The target is the bacterial ribonuclease VapC.

Target sequence: MRVVFADAAYWIALWNPRDAMHERALAVAARLGSAAVVTTQVVLFEALNFMAGMGEFRRLFAARMVRDLEDNPDLEIVPQTDAQFRSAVERYADRPDQRWGLTDCASFLLMEQRNITEALTHDRDFEQAGFTALLRRGQ

The binder is a 78-residue minibinder.

Starting sequence: MDKKQRYGELLFEQAEEYLKDLPKEIKEDLSFVVTGFIVNRYPKNGKEAIEYFYKKHGLKVNFTLYDIHLEVSEEVEK

Predicted starting complex, target first:
Amino acid sequence: MRVVFADAAYWIALWNPRDAMHERALAVAARLGSAAVVTTQVVLFEALNFMAGMGEFRRLFAARMVRDLEDNPDLEIVPQTDAQFRSAVERYADRPDQRWGLTDCASFLLMEQRNITEALTHDRDFEQAGFTALLRRGQ
Amino acid sequence: MDKKQRYGELLFEQAEEYLKDLPKEIKEDLSFVVTGFIVNRYPKNGKEAIEYFYKKHGLKVNFTLYDIHLEVSEEVEK
Repeated sequence: MRVVFADAAYWIALWNPRDAMHERALAVAARLGSAAVVTTQVVLFEALNFMAGMGEFRRLFAARMVRDLEDNPDLEIVPQTDAQFRSAVERYADRPDQRWGLTDCASFLLMEQRNITEALTHDRDFEQAGFTALLRRGQ
Repeated sequence: MDKKQRYGELLFEQAEEYLKDLPKEIKEDLSFVVTGFIVNRYPKNGKEAIEYFYKKHGLKVNFTLYDIHLEVSEEVEK
């Protein structure tokens, strides 16, 4: 069974029609089929924070879409734990040669633990970490 | 092509026809509504989003699950 990870760039691209990747993200989402999607509470924090200033309609229904995600059997929202936070900080400190944010470090660790190699993102950091970025051109 | 992929692709194709011809603000809000149905298929809050879209823009979004048909129209009732 195909499992993909969804990064904040994916949710932002989907929820913001002015995002340069909006049409790409929507097309990819439409073609996921039976693939399971894994995301995290921290990723959704970032995405909803980005949406915060985009008007009443988008603010209200982005939050309600997150609740719908919780009921979606094809999608998992991984809760944030203390252990995950500490492990992410360790990964962050271990790669001073990279520009990876803490959320990305947490995402990479989760993907490694679950043997997930494909991410719904256009962020080059995922490719630098050895994953496939499904929103990048030619991918 | 599995059944879920067929659903998503058909809905996206139908939405594209409306998204190319609507005024910018309406197109952006419609794309947001459609995203919810593509991602979640049968979202609890999808019907509320359609109702709010109608209140804001005066356009009805009709979604027929059985035929996987999306339609956007001016009020046609009565």

The site on VapC is mostly helical, with nonpolar residues such as Trp15, Leu26, Phe57, Phe61 and Met65 alongside the charged Arg58, Arg64 and Asp68. All structures and outcomes here are computed rather than measured.

## Design 1: G36I

Problem: Does G36I affect how the binder binds VapC?

Solution: It seems to: predicted binding improves. Gly36, in the binder's second helix, only grazes the target's Met65, whereas isoleucine packs against it, as does binder Val39. A nonpolar side chain probably fills space that glycine leaves empty. The swap is kept.

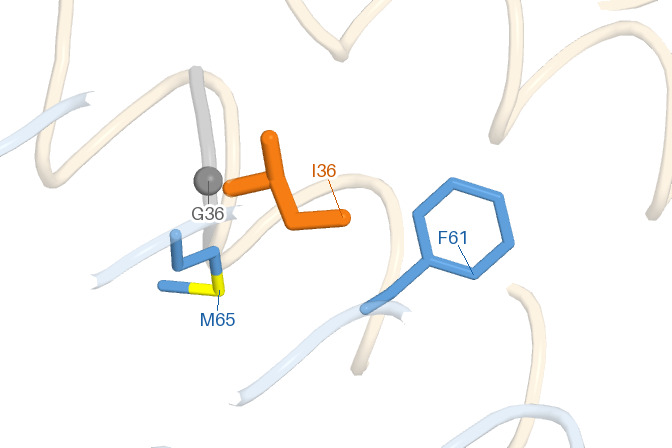
G36I, with the old residue in gray, the new in orange, and target Phe61 and Met65 in blue. Here and below, any dashes link polar atoms that lie close in one sampled model; the text follows the consensus of the predictions, so the two can differ.

## Design 2: F53V

Problem: Does F53V make the binder less effective?

Solution: No, it is predicted to be far more effective. Phe53, in the binder's third helix, has no lasting target contact, but valine meets the target's Phe57. Binder Thr35 also gains a hydrogen bond to the backbone of target Leu14, while binder Asn45 loses two hydrogen bonds. The smaller residue may let the helices settle differently. The swap is kept.

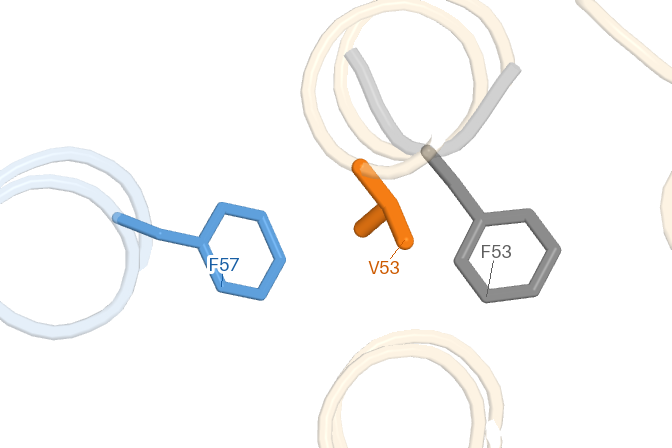
F53V beside target Phe57.

## Design 3: F12Y

Problem: Would F12Y help or hurt the interaction?

Solution: Neither, in the prediction. From the binder's first helix, either ring covers target Leu26, Ala27 and Ala30. Tyrosine adds a hydrogen bond to target Glu23 without evident benefit, so Phe12 stays.

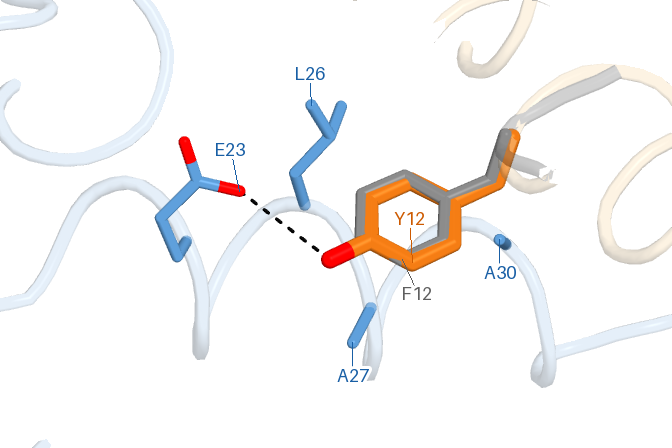
F12Y with target Glu23, Leu26, Ala27 and Ala30.

## Design 4: I38Y

Problem: Is I38Y better, worse or the same as the best design so far?

Solution: Worse, as modelled. Binder Ile38, in the second helix, rests on target Ala29 and Ala30. Tyrosine also reaches target Leu26, but binder Thr35 loses its hydrogen bond and Lys44 its salt bridge, suggesting that the bulky ring shifts the fit. Ile38 stays.

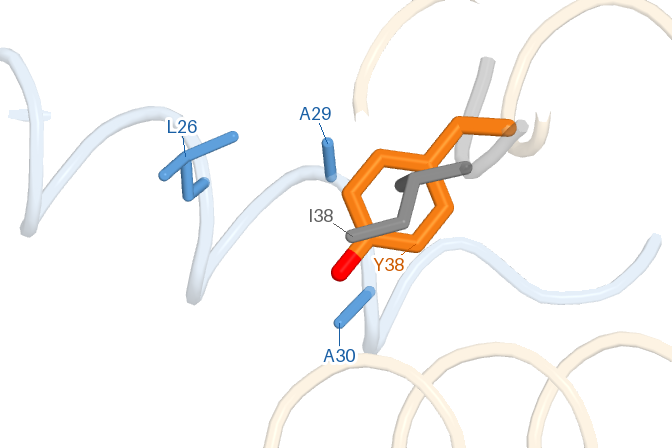
I38Y with target Leu26, Ala29 and Ala30.

## Design 5: F32D

Problem: Does F32D affect binding?

Solution: It seems to: predicted binding weakens greatly. Binder Phe32, in the second helix, nestles among target Trp15, Phe57, Arg58, Phe61 and Ala62. With aspartate, the binder cannot be placed reliably. A charge is probably a poor substitute for a ring in this largely nonpolar pocket. Phe32 stays.

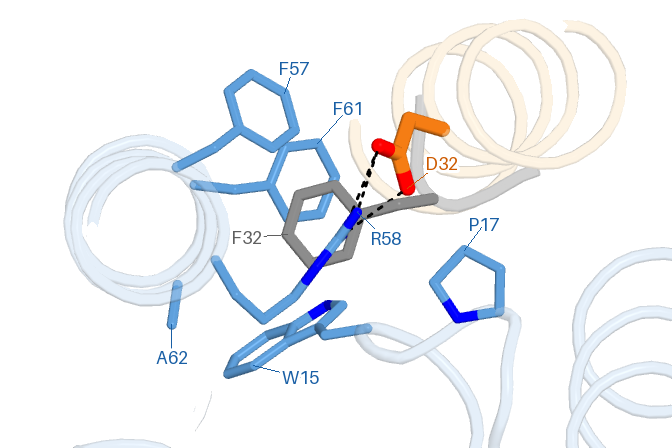
F32D with target Trp15, Phe57, Arg58, Phe61 and Ala62.

## Design 6: S31L

Problem: Does S31L render the binder less effective?

Solution: Yes, according to the prediction. Ser31, in the binder's second helix, hydrogen-bonds to target His22, while leucine only brushes target His22 and Leu26. It apparently gives up a polar bond for little packing. Ser31 stays.

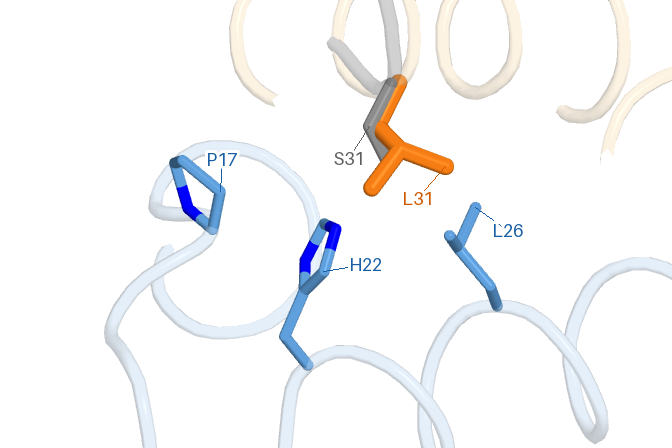
S31L with target Pro17, His22 and Leu26.

## Design 7: T35W

Problem: Would T35W help or hurt?

Solution: It is predicted to hurt. Binder Thr35, in the second helix, touches target Leu14 and Met65 and hydrogen-bonds to the Leu14 backbone. Tryptophan adds contacts with target Trp11 and Trp15 but loses that bond, and its bulk may disturb neighboring contacts. Thr35 stays.

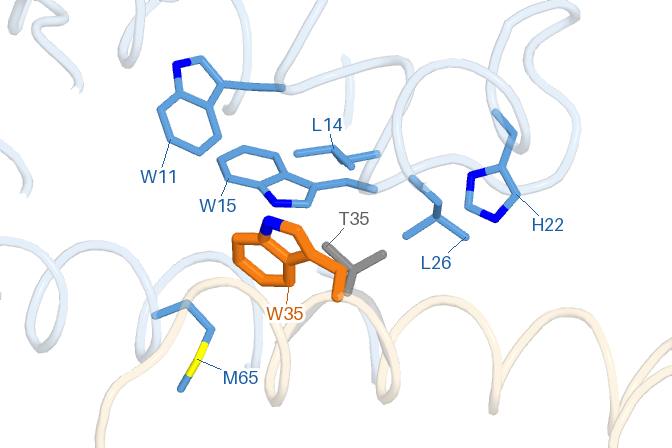
T35W with target Trp11, Leu14, Trp15 and Met65.

## Design 8: K44R

Problem: How does K44R compare with the best design so far?

Solution: Predicted binding is about the same. Lys44, in the binder's third helix, touches target Asp68 and forms a salt bridge with target Asp71. Arginine bridges to both, with no clear advantage. Lys44 stays.

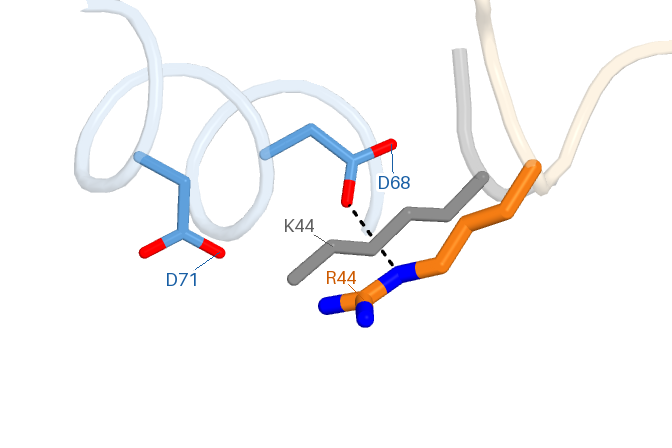
K44R with target Asp68 and Asp71.

## Design 9: I36L

Problem: Does I36L change how well the binder binds?

Solution: It doesn't appear to in the prediction. Binder Ile36 now leans on target Phe61, whereas leucine leans on target Met65. Either nonpolar side chain seems to serve, and Ile36 stays.

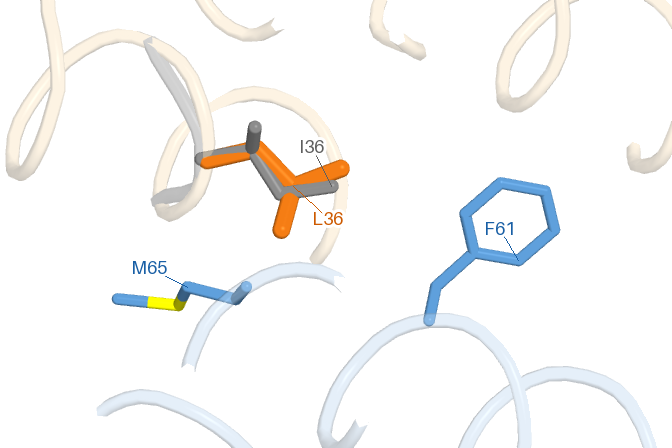
I36L with target Phe61 and Met65.

## Design 10: E48V

Problem: Does E48V make the binder less effective?

Solution: Yes, far less, as computed. Glu48, in the binder's third helix, touches target Phe61 and forms a salt bridge with target Arg64. Valine keeps only the Phe61 contact, so the lost charge pair is a likely cause. Glu48 stays.

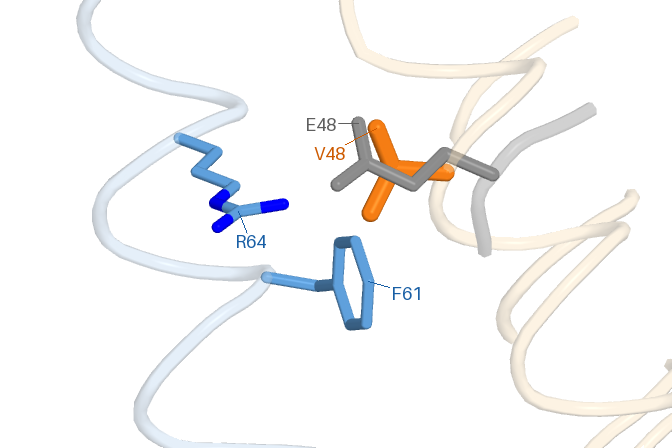
E48V with target Phe61 and Arg64.

## Design 11: F32K

Problem: Would F32K help or hurt the interaction?

Solution: It is predicted to hurt badly. With lysine replacing the binder's ring between target Trp15, Phe57 and Phe61, no dependable arrangement emerges. Both charges fare poorly here, suggesting that the pocket needs nonpolar bulk. Phe32 stays.

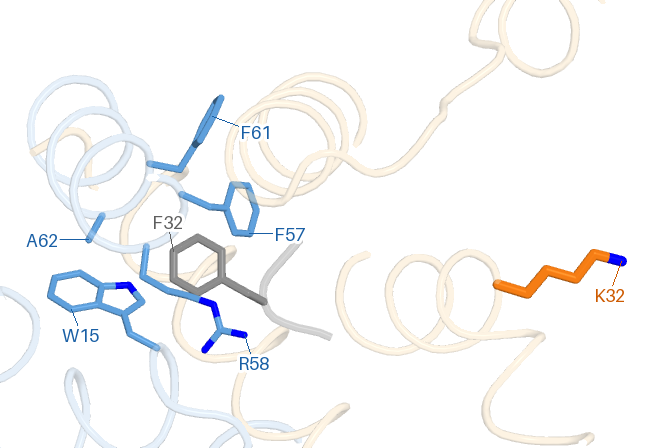
F32K laid onto the earlier design's pose, with target Trp15, Phe57, Arg58, Phe61 and Ala62.

## Design 12: Y42N

Problem: Is Y42N better, worse or the same as the best design so far?

Solution: Better, as modelled. Tyr42, in a binder loop, makes no consistent target contact, whereas asparagine hydrogen-bonds to target Asp68. The short amide seems well placed for that carboxylate, although binder Lys44 loses its salt bridge. The swap is kept.

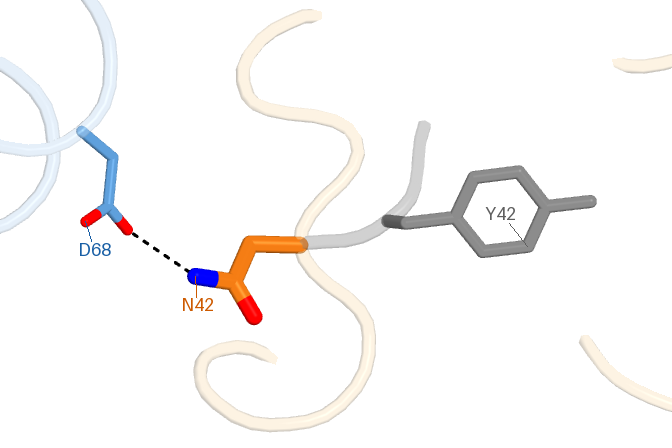
Y42N beside target Asp68.

## Design 13: D29P

Problem: Does D29P affect binding?

Solution: It seems to: predicted binding weakens sharply. Asp29, in the binder's second helix, touches target Phe57 and pairs with target Arg58. With proline, the binder's placement is uncertain. Proline removes the charge and may also distort the helix. Asp29 stays.

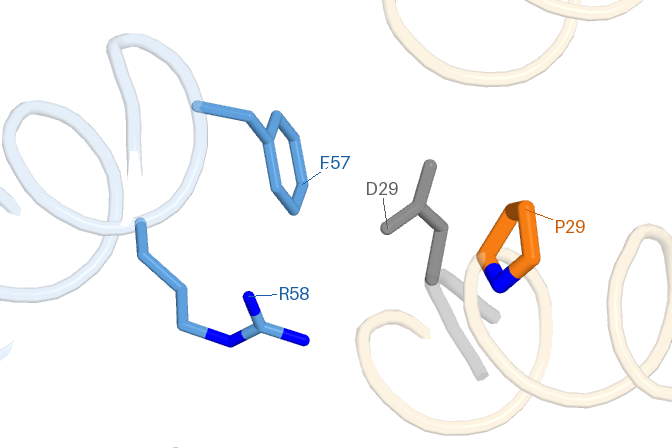
D29P with target Phe57 and Arg58.

## Design 14: K56Y

Problem: Does K56Y render the binder less effective?

Solution: Yes, far less in the prediction. Lys56, in the binder's third helix, only skims target Phe57, yet tyrosine leaves no trustworthy model of the complex. The contacts do not explain so large an effect. Lys56 stays.

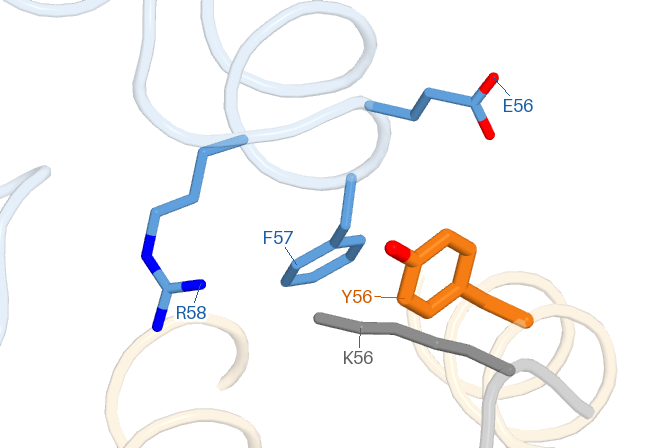
K56Y laid onto the earlier design's pose, with target Glu56, Phe57 and Arg58.

## Design 15: E28H

Problem: Would E28H help or hurt?

Solution: Neither, really, as computed. In the binder's second helix, both residues lie against target Pro17 and Arg18. Histidine loses the salt bridge to Arg18, but binder Glu25 forms one instead, perhaps compensating. Glu28 stays.

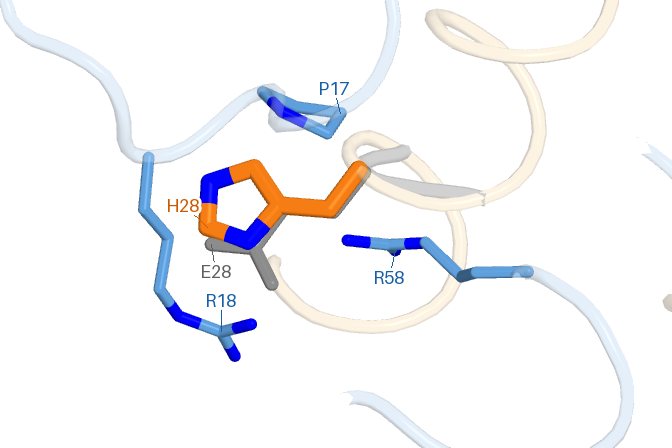
E28H with target Pro17, Arg18 and Arg58.

## Design 16: E16Q

Problem: How does E16Q compare with the best design so far?

Solution: Predicted binding is about the same. Glu16, in the binder's first helix, sits near the like-charged target Glu23. Glutamine offers a hydrogen bond instead, but water may already soften the repulsion. Glu16 stays.

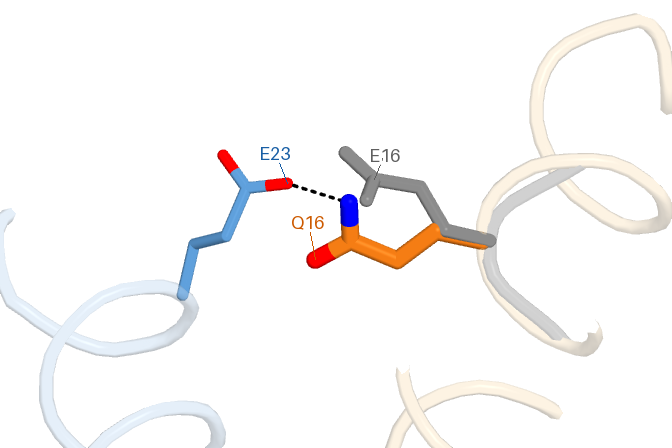
E16Q beside target Glu23.

## Design 17: N45L

Problem: Does N45L affect how the binder binds VapC?

Solution: It seems to: predicted binding improves. Asn45, in the binder's third helix, touches target Arg64 and hydrogen-bonds to target Asp68. Leucine lies against target Phe61, Arg64 and Met65, while binder Asn40 picks up a bond to Asp68. The added nonpolar packing probably accounts for the gain. The swap is kept.

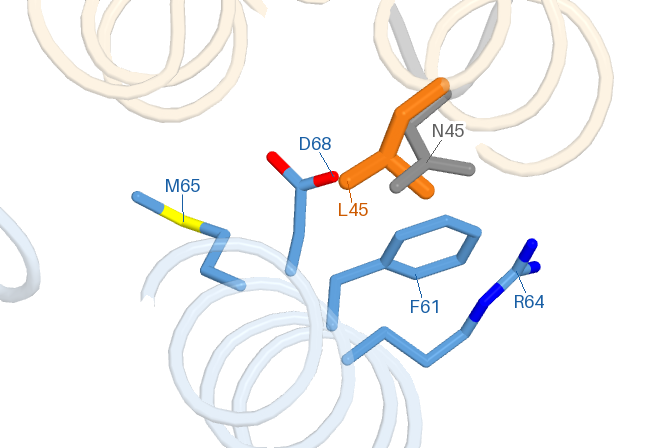
N45L with target Phe61, Arg64, Met65 and Asp68.

## What VapC wants from a binder

The best design overall carries G36I, F53V, Y42N and N45L, and is predicted to bind far better than the start.

Final sequence: MDKKQRYGELLFEQAEEYLKDLPKEIKEDLSFVVTIFIVNRNPKLGKEAIEYVYKKHGLKVNFTLYDIHLEVSEEVEK

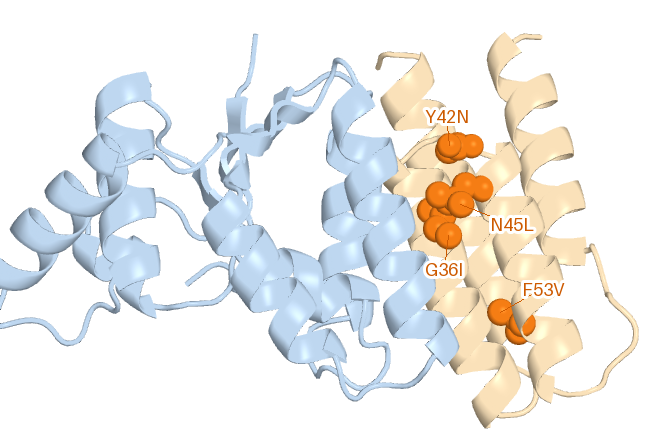
The final complex, with the target pale blue, the binder pale orange and the changed side chains as orange spheres.

The predictions favor nonpolar cover over the target's Phe57, Phe61 and Met65. On the binder, this means phenylalanine at 32, isoleucine or leucine at 36, leucine at 45, and valine rather than phenylalanine at 53. Around that core, they favor acidic residues at binder positions 29 and 48, facing target Arg58 and Arg64, and small polar residues at 31, 35 and 42, bonding to target His22, the Leu14 backbone and Asp68.

Binder positions 12, 16, 28 and 44 tolerate the swaps tried, and an added polar contact there brings no clear gain. The predictions disfavor a charge at 32, proline at 29, leucine at 31, valine at 48, and large aromatic rings at 35, 38 or 56.